# Redesigning a Minibinder Against a Pedobacter Lipocalin-like Protein

The target is a lipocalin-like domain-containing protein from Pedobacter; the sequence shown may be one domain of it.

Target sequence: MAFVALLFIACNGISQNNITGTYVNHASSEFSVADDTLIVEHDKDHNYLIHRTTKFQVIDEAGKKGRPQHETEEWKAVFDEGSQSMTENRKGRIISFDLTKGILTLENSTYQRIN

Starting binder, a 94-residue minibinder: SLLAELFRALQAMSPEARRRFKRAAREFLREIEELDADREATRRKAREAGREVRRELGEEAARVWRVIEQIFEKAGSEHDVKAAHEGIQQILER

Structure prediction before any mutation:
Amino acid sequence: MAFVALLFIACNGISQNNITGTYVNHASSEFSVADDTLIVEHDKDHNYLIHRTTKFQVIDEAGKKGRPQHETEEWKAVFDEGSQSMTENRKGRIISFDLTKGILTLENSTYQRIN
Amino acid sequence: SLLAELFRALQAMSPEARRRFKRAAREFLREIEELDADREATRRKAREAGREVRRELGEEAARVWRVIEQIFEKAGSEHDVKAAHEGIQQILER
């Protein structure tokens, strides 16, 4: 009994941590070239911490890249296993996970898990 | 690019119309700072400002303002909104 129960707890714990990791996106538009990184960490229960680092260059009207810029954000989010998504606490943005593909989706952008 | 269109349109305006347009645009840029790069809120504010520009500065200014509206319609992410903001600001400083 206890051995089987411990195995179920361990499997469930591993399942809850499957979304943790580092997710990256590289994107360009007529306005910018950006590398965006989301580090998803488990806090406790269904609560997660998300560390966002964006490195980008603005593209001016002549098509010239500006100076490299760097921004960071910190979010808290509650994960819903049923929808495989979380809502972050700053703006209510929805972060969706596809664990089989190792991707995260935020605001129509796809981030690839690298670890 | 839409930023290039904005620059060219500004250069085609008379000096007085351009100065008035730039003042309105700088005020708009200050106002959207509080929106924290929210795409939908920024687009709405740009349309509101465009209606004010038409009323106060006329149709020529409103046509140029349409380019600003298009810029924020095309900005696909929050960092695009931030980059577009900075790009417009740089144009206004020229």

Every structure, contact and binding outcome described here is a computed prediction; none has been measured.

## A37G+I71V

The starting design is the first running best. A37 sits in a binder loop and only grazes the target's K91. I71, on helix 4, rests against the target's F31. Could you give a verdict on A37G+I71V: a help, a hindrance, or neither for binding the target?

Neither, really: predicted binding is about the same, and the running best stays as it was. G37 still only grazes K91, and V71 still lies against F31. Valine is a slightly smaller greasy side chain than isoleucine, which probably explains why F31 accepts either.

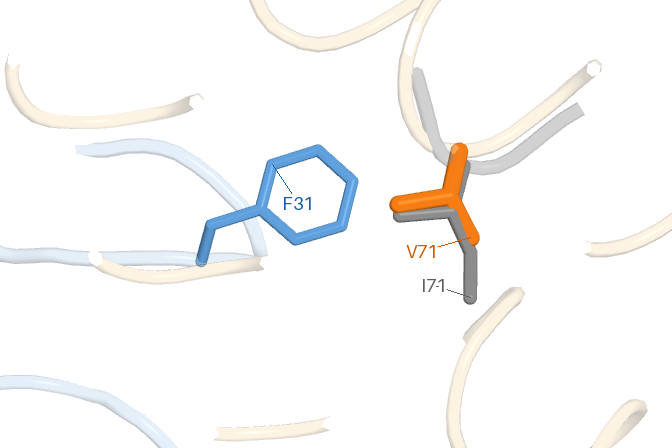
Close-up of I71V, with the old side chain in gray, the new one in orange and the target's F31 in blue. Here and below, any dashes link polar atoms that lie close in one sampled model; a bond that most other predictions lack is treated as absent in the text.

## F7K+H79W

F7, on helix 1, leans on the target's E61. H79, on helix 5, sits against the target's A34. Classify F7K+H79W as affinity-enhancing, affinity-reducing, or neutral toward the target.

Affinity-enhancing, by prediction, and both changes join the running best. K7 keeps its contact with E61 and adds a salt bridge to it. W79 covers much more of the target, reaching A34, T54, F56 and E71. A likely reason is that lysine's positive charge suits an acidic neighbor better than a phenyl ring does, while tryptophan's large aromatic surface suits the strands. The two changes came together, so their shares are unknown.

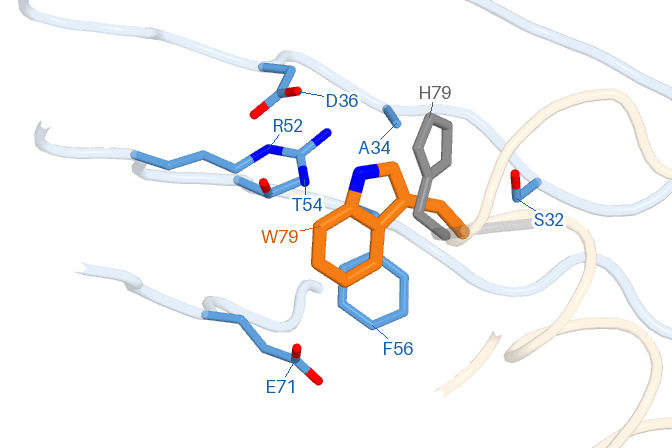
Close-up of H79W, with the target's S32, A34, D36, R52, T54, F56 and E71.

## S1Y+A84P

S1, in the loop at the start of the binder, only brushes the target's E30 and E61. A84 lies within helix 5, against F31. How would you characterise the impact of S1Y+A84P on the bound state?

The bound state is predicted to be strongly destabilised, and neither change is kept. The model no longer places the binder reliably, so no new contacts can be read. Proline fits poorly inside a helix, and that may well be the trouble at position 84, but the pair does not show how much S1Y contributes.

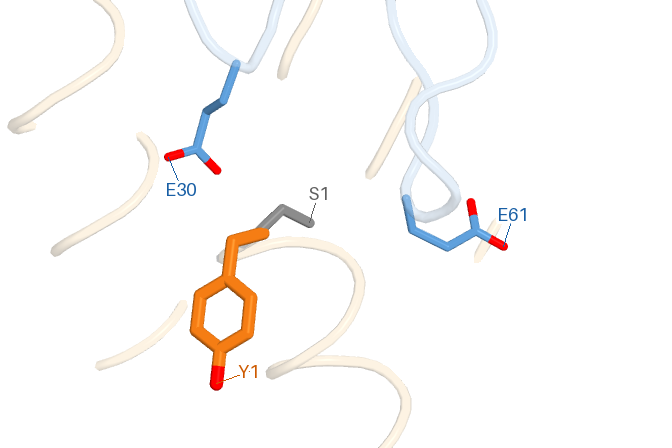
Close-up of S1Y, with the variant laid onto the earlier design's pose, and the target's E30 and E61.

## A83M

A83, on helix 5, is a small residue tucked against the target's F31 and V58. Does A83M weaken the interaction between the binder and the target?

Yes, the predicted interaction is far weaker, and A83 stays. M83 touches F31, S32 and F56 but gives up V58. Around it, the binder's K74 loses its contacts with E30 and F31, and D80 loses its hydrogen bond to S32, though W79 gains one there. The likely reason is size: methionine is much bulkier than alanine, and its new contacts seem to come at its neighbors' expense.

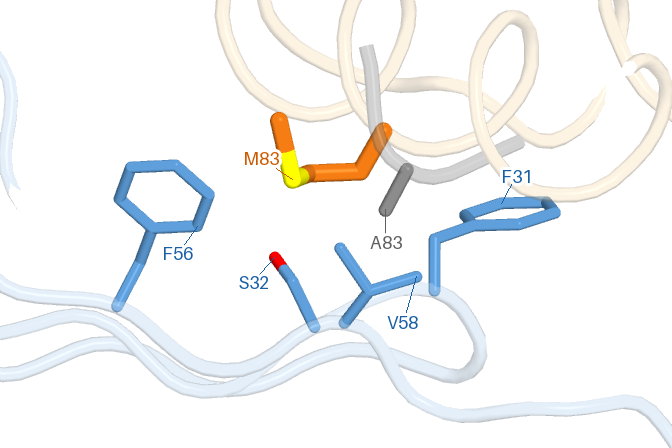
Close-up of A83M, with the target's F31, S32, F56 and V58.

## E86Q+Q90R

In the running best, E86 on helix 5 rests against the target's V58. Q90, one turn further along, has no steady contact. What is the verdict on E86Q+Q90R: a help, a hindrance, or neither?

A help, the predictions say, and both changes are kept. Q86 now makes a hydrogen bond to the target's Q69. R90 lies against D60 and forms a salt bridge with E61. Arginine's positive charge plausibly suits this acidic stretch of the target, but the result belongs to the pair and cannot be divided.

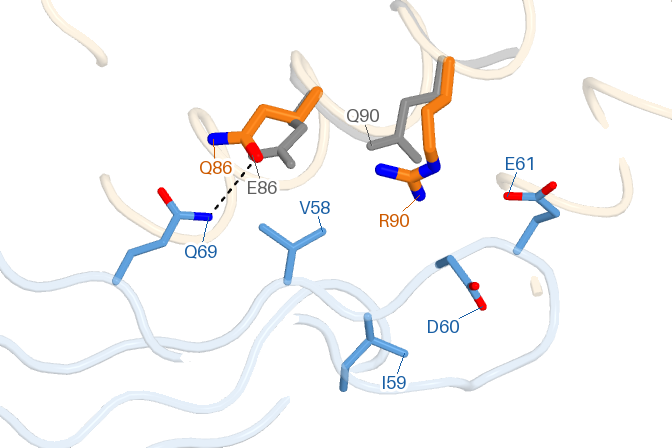
Close-up of E86Q+Q90R, with the target's V58, I59, D60, E61 and Q69.

## D38L+A75E

D38 is a loop residue with no steady target contact. A75, in another loop, just reaches the target's F31. Would you classify D38L+A75E as affinity-enhancing, affinity-reducing, or neutral?

Affinity-reducing, as modelled, so D38 and A75 remain. L38 makes only faint contact with R93 and E107, and E75 loses touch with F31. A charged side chain is probably a poor partner for F31's aromatic ring, although the pair leaves open which change does the harm.

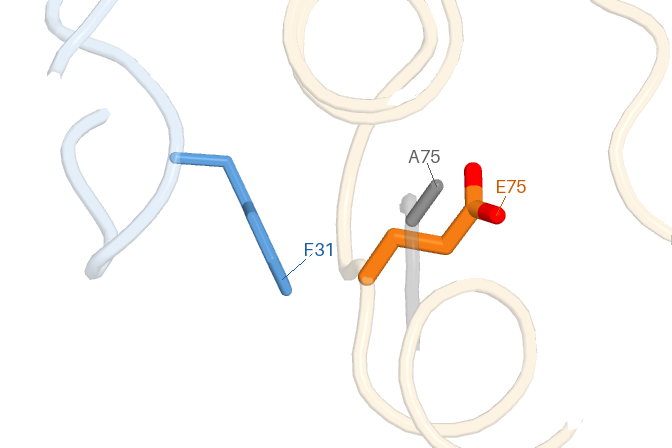
Close-up of A75E, with the target's F31.

## S1Y+L3H

S1 still only brushes E30 and E61. L3, on helix 1, sits against both F31 and E61. What would S1Y+L3H do to the bound state: stabilise it, destabilise it, or leave it unaltered?

It is predicted to be destabilised, and both original residues stay. Y1 makes no more of E30 and E61 than serine did. H3 keeps E61 but loses F31, and K74 no longer rests against E30. Histidine is more polar than leucine, which may explain the loss at F31. Since S1Y is present too, the blame cannot be fixed on position 3.

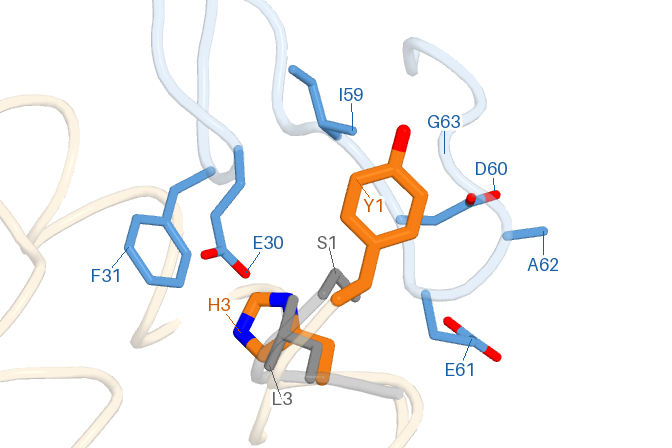
Close-up of S1Y+L3H, with the target's E30, F31, I59, D60, E61, A62 and G63.

## E78P+W79Q

These neighbors are on helix 5. E78 forms salt bridges with the target's R52 and R93, despite sitting near the like-charged E73. W79 covers A34, T54 and F56. Does E78P+W79Q weaken the interaction?

Yes, it is expected to weaken it, and E78 and W79 stay. P78 has lost both salt bridges and merely grazes E107. Q79 still reaches A34, T54 and F56, but without an aromatic ring. The clearest loss is the negative charge facing two arginines, a likely contributor, though the changes were not tested apart.

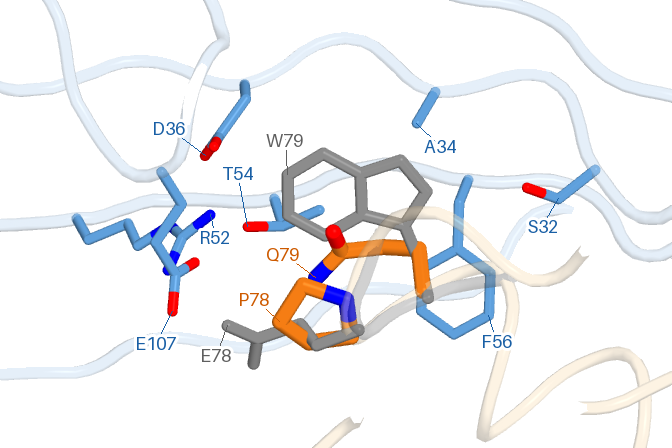
Close-up of E78P+W79Q, with the target's S32, A34, D36, R52, T54, F56 and E107.

## D36L+E78R

D36, in a binder loop, forms salt bridges with the target's R90 and K91, and its backbone also hydrogen-bonds to K91. E78 pairs with R52 and R93. Your verdict on D36L+E78R: a help, a hindrance, or neither?

A hindrance, and a large one by prediction; neither change is kept. L36 has no steady contact left. R78 now sits near R52 and R93, positive against positive, though it does form a salt bridge with E73. Both changes remove an acid from a basic part of the target, and this loss of charge pairing is the likely reason, with the split between them unknown.

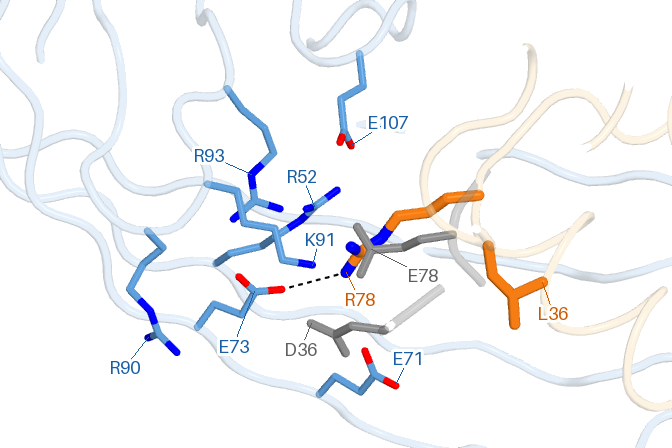
Close-up of D36L+E78R, with the target's R52, E71, E73, R90, K91, R93 and E107.

## A4L+K82I

A4, on helix 1, rests against the target's E61. K82, on helix 5, forms a salt bridge with E71. Classify A4L+K82I: affinity-enhancing, affinity-reducing, or neutral?

Neutral, on the computed ranking, so the running best is unchanged. L4 still meets E61. I82 gives up the salt bridge and lies against F56 instead, while Q86 loses its hydrogen bond to Q69. Perhaps the greasy contact with F56 makes up for the lost charge pairing.

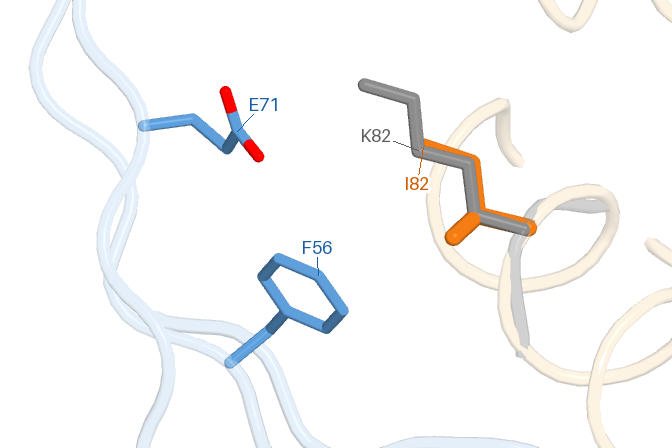
Close-up of K82I, with the target's F56 and E71.

## G87V

G87, on helix 5, has no side chain beyond a hydrogen and no steady target contact. How would you characterise the impact of G87V on the bound state?

The bound state is predicted to be stabilised, and V87 joins the running best. It rests against the target's D60, while R90 loses its salt bridge with E61. Because this change was made alone, the gain can be credited to it. The likely reason is that valine supplies a surface where glycine had none, and this appears to outweigh the lost salt bridge.

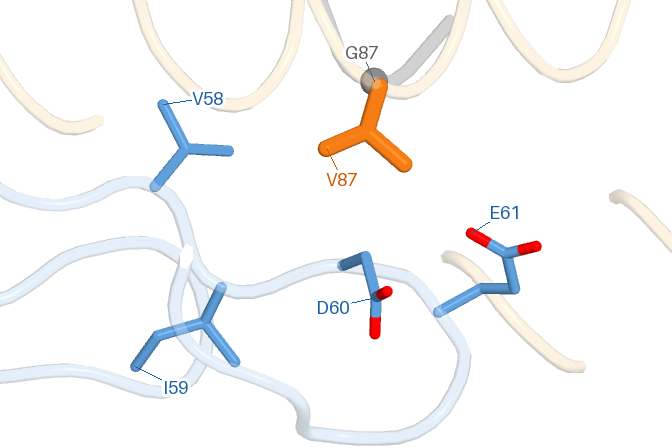
Close-up of G87V, with the target's V58, I59, D60 and E61.

## L2N

L2, near the start of helix 1, makes a hydrogen bond from its backbone to the target's E30. Does L2N weaken the interaction between the binder and the target?

No, the interaction is predicted to be essentially unaffected, and L2 stays. N2 keeps the backbone hydrogen bond and adds one from its side chain, also to E30. Meanwhile K74 loses its salt bridge and contact with that same E30. One polar partner seems to have replaced another, which would fit the even result.

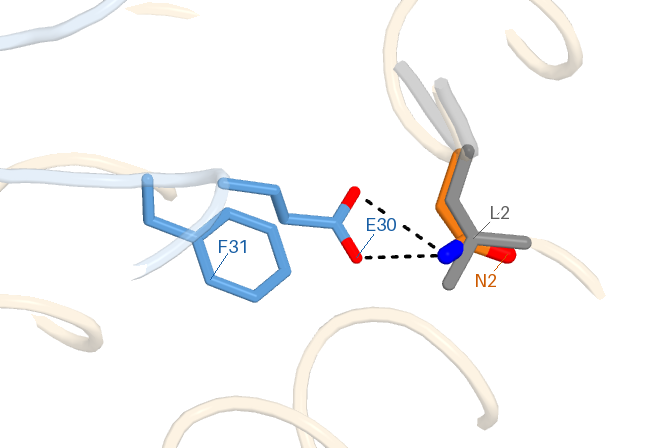
Close-up of L2N, with the target's E30 and F31.

## R39P+D80E

R39, on helix 3, only grazes the target's N108. D80, on helix 5, hydrogen-bonds to S29 and S32 and rests against F31. Is R39P+D80E a help, a hindrance, or neither?

A hindrance, according to the predictions, so R39 and D80 stay. P39 has no steady contact. E80 keeps S29 and F31 but loses S32. Glutamate carries the same charge as aspartate on a longer side chain, so length may matter here, but this pair alone cannot separate D80E from R39P.

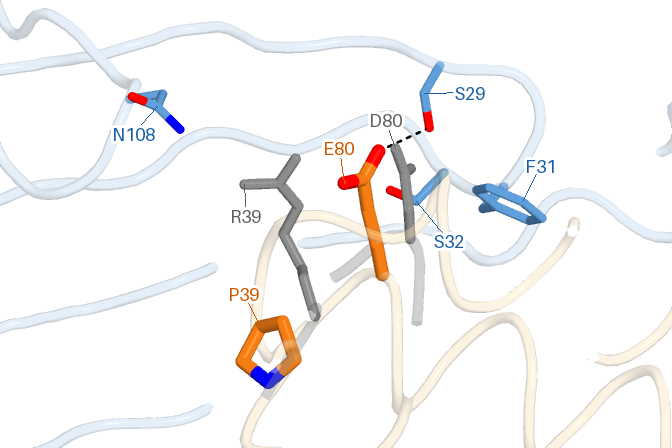
Close-up of R39P+D80E, with the target's S29, F31, S32 and N108.

## L3I

L3 still sits against F31 and E61. Is L3I affinity-enhancing, affinity-reducing, or neutral toward the target?

Neutral, by prediction, and L3 remains. I3 touches the same two residues. Leucine and isoleucine are both greasy and equal in size, which probably explains why the swap makes so little difference.

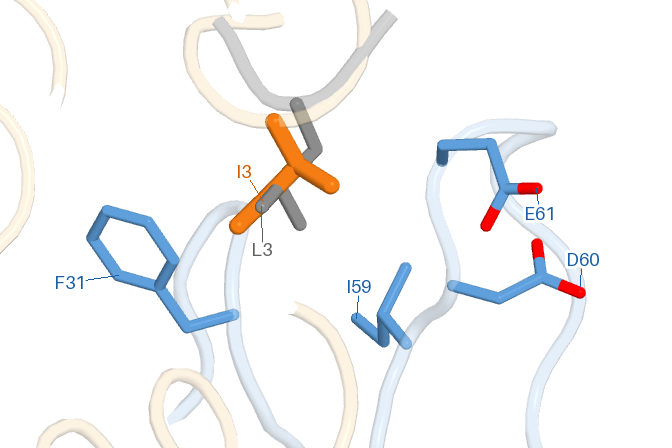
Close-up of L3I, with the target's F31, I59, D60 and E61.

## D80E

Here the change at D80, with its hydrogen bonds to S29 and S32 and its contact with F31, is made alone. How would D80E affect the bound state?

It is predicted to be destabilised, and D80 stays. This shows that D80E is enough to do harm without R39P. Yet E80 keeps all three partners, so its own contacts do not explain the result. Nearby, K74 loses its contact with E30 and W79 its contact with E71, while E78 gains a salt bridge with K91. The longer side chain may disturb its surroundings, but that is only a guess.

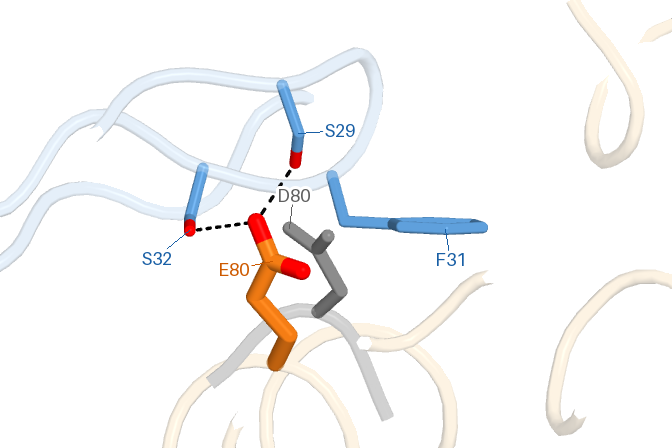
Close-up of D80E, with the target's S29, F31 and S32.

## A4T+Q86T

A4 now only brushes E61, and Q86 hydrogen-bonds to Q69. Does A4T+Q86T weaken the interaction?

No, it is modelled as essentially unaffected, and the running best keeps A4 and Q86. T4's side chain gains a hydrogen bond to the backbone of E61, while T86 loses steady contact with the target. Threonine is shorter than glutamine, which may be why Q69 is lost; the gain at position 4 perhaps offsets it.

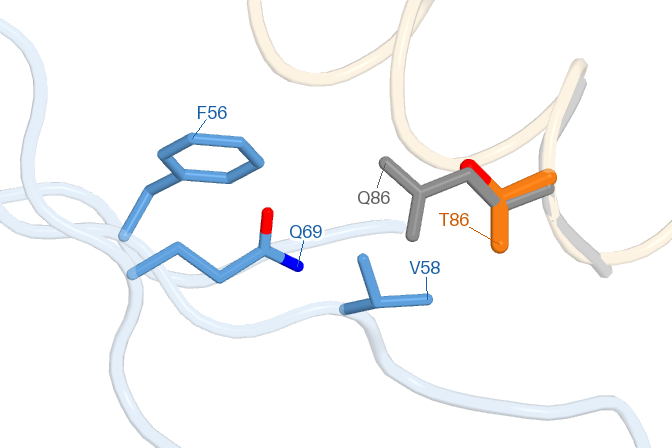
Close-up of Q86T, with the target's F56, V58 and Q69.

## A75I

A75 just reaches F31. What is your verdict on A75I: a help, a hindrance, or neither?

Neither, the predictions suggest, and A75 stays. I75 makes fuller contact with F31, as a larger greasy side chain might, but the added contact brings no predicted gain. The contacts do not show why.

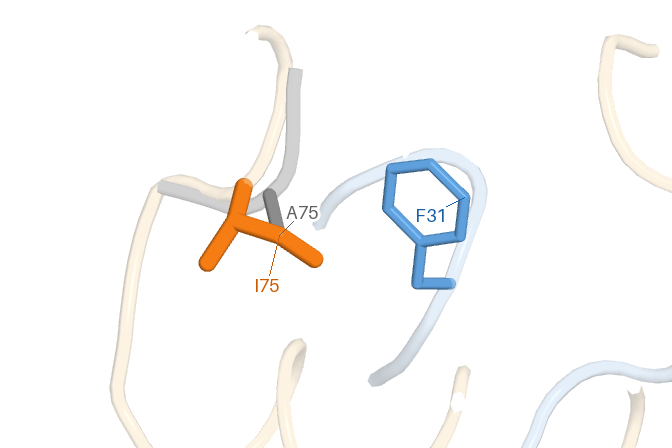
Close-up of A75I, with the target's F31.

## The final design

The overall best is the starting design with F7K+H79W+E86Q+Q90R+G87V, and it is predicted to bind far better than the start.

Final binder sequence: SLLAELKRALQAMSPEARRRFKRAAREFLREIEELDADREATRRKAREAGREVRRELGEEAARVWRVIEQIFEKAGSEWDVKAAHQVIQRILER

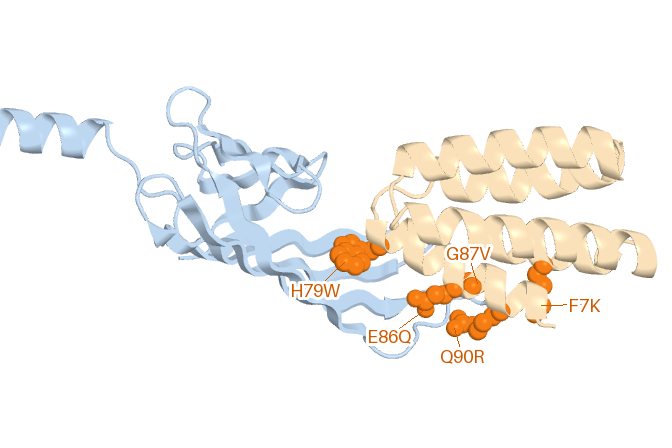
The whole final complex, with the target in pale blue, the binder in pale orange and the side chains that differ from the start as orange spheres.

## What this target wants from a binder

The predictions favor matching charge to each patch. The target's R90, K91, R52 and R93 want acids, supplied by D36 and E78; replacing both with leucine and arginine was among the worst changes. The acidic E61 appears to suit a base such as K7, though that change arrived alongside H79W.

Helix 5 carries much of the interface. Position 79 seems to want a broad aromatic side chain over A34, T54 and F56, a lesson drawn only from paired changes. Position 80 wants aspartate: glutamate is predicted to be worse even alone. Position 83 wants something small, since methionine costs a great deal. Position 87 gains from valine over glycine.

Around F31, greasy side chains suit positions 3 and 71, where leucine or isoleucine and isoleucine or valine serve about equally well. Position 75 tolerates alanine or isoleucine, while glutamate there appeared in a losing pair.

Other positions are more forgiving. Position 2 accepts asparagine, and changes at 4, 82 and 86 left predicted binding level in the later pairs that tested them. The hydrogen bond from Q86 to Q69 therefore looks useful but not essential.

What to avoid is proline within helix 5, a positive charge at position 78 and extra bulk at position 83. The warnings about proline and position 78 come from paired changes, so they deserve some caution.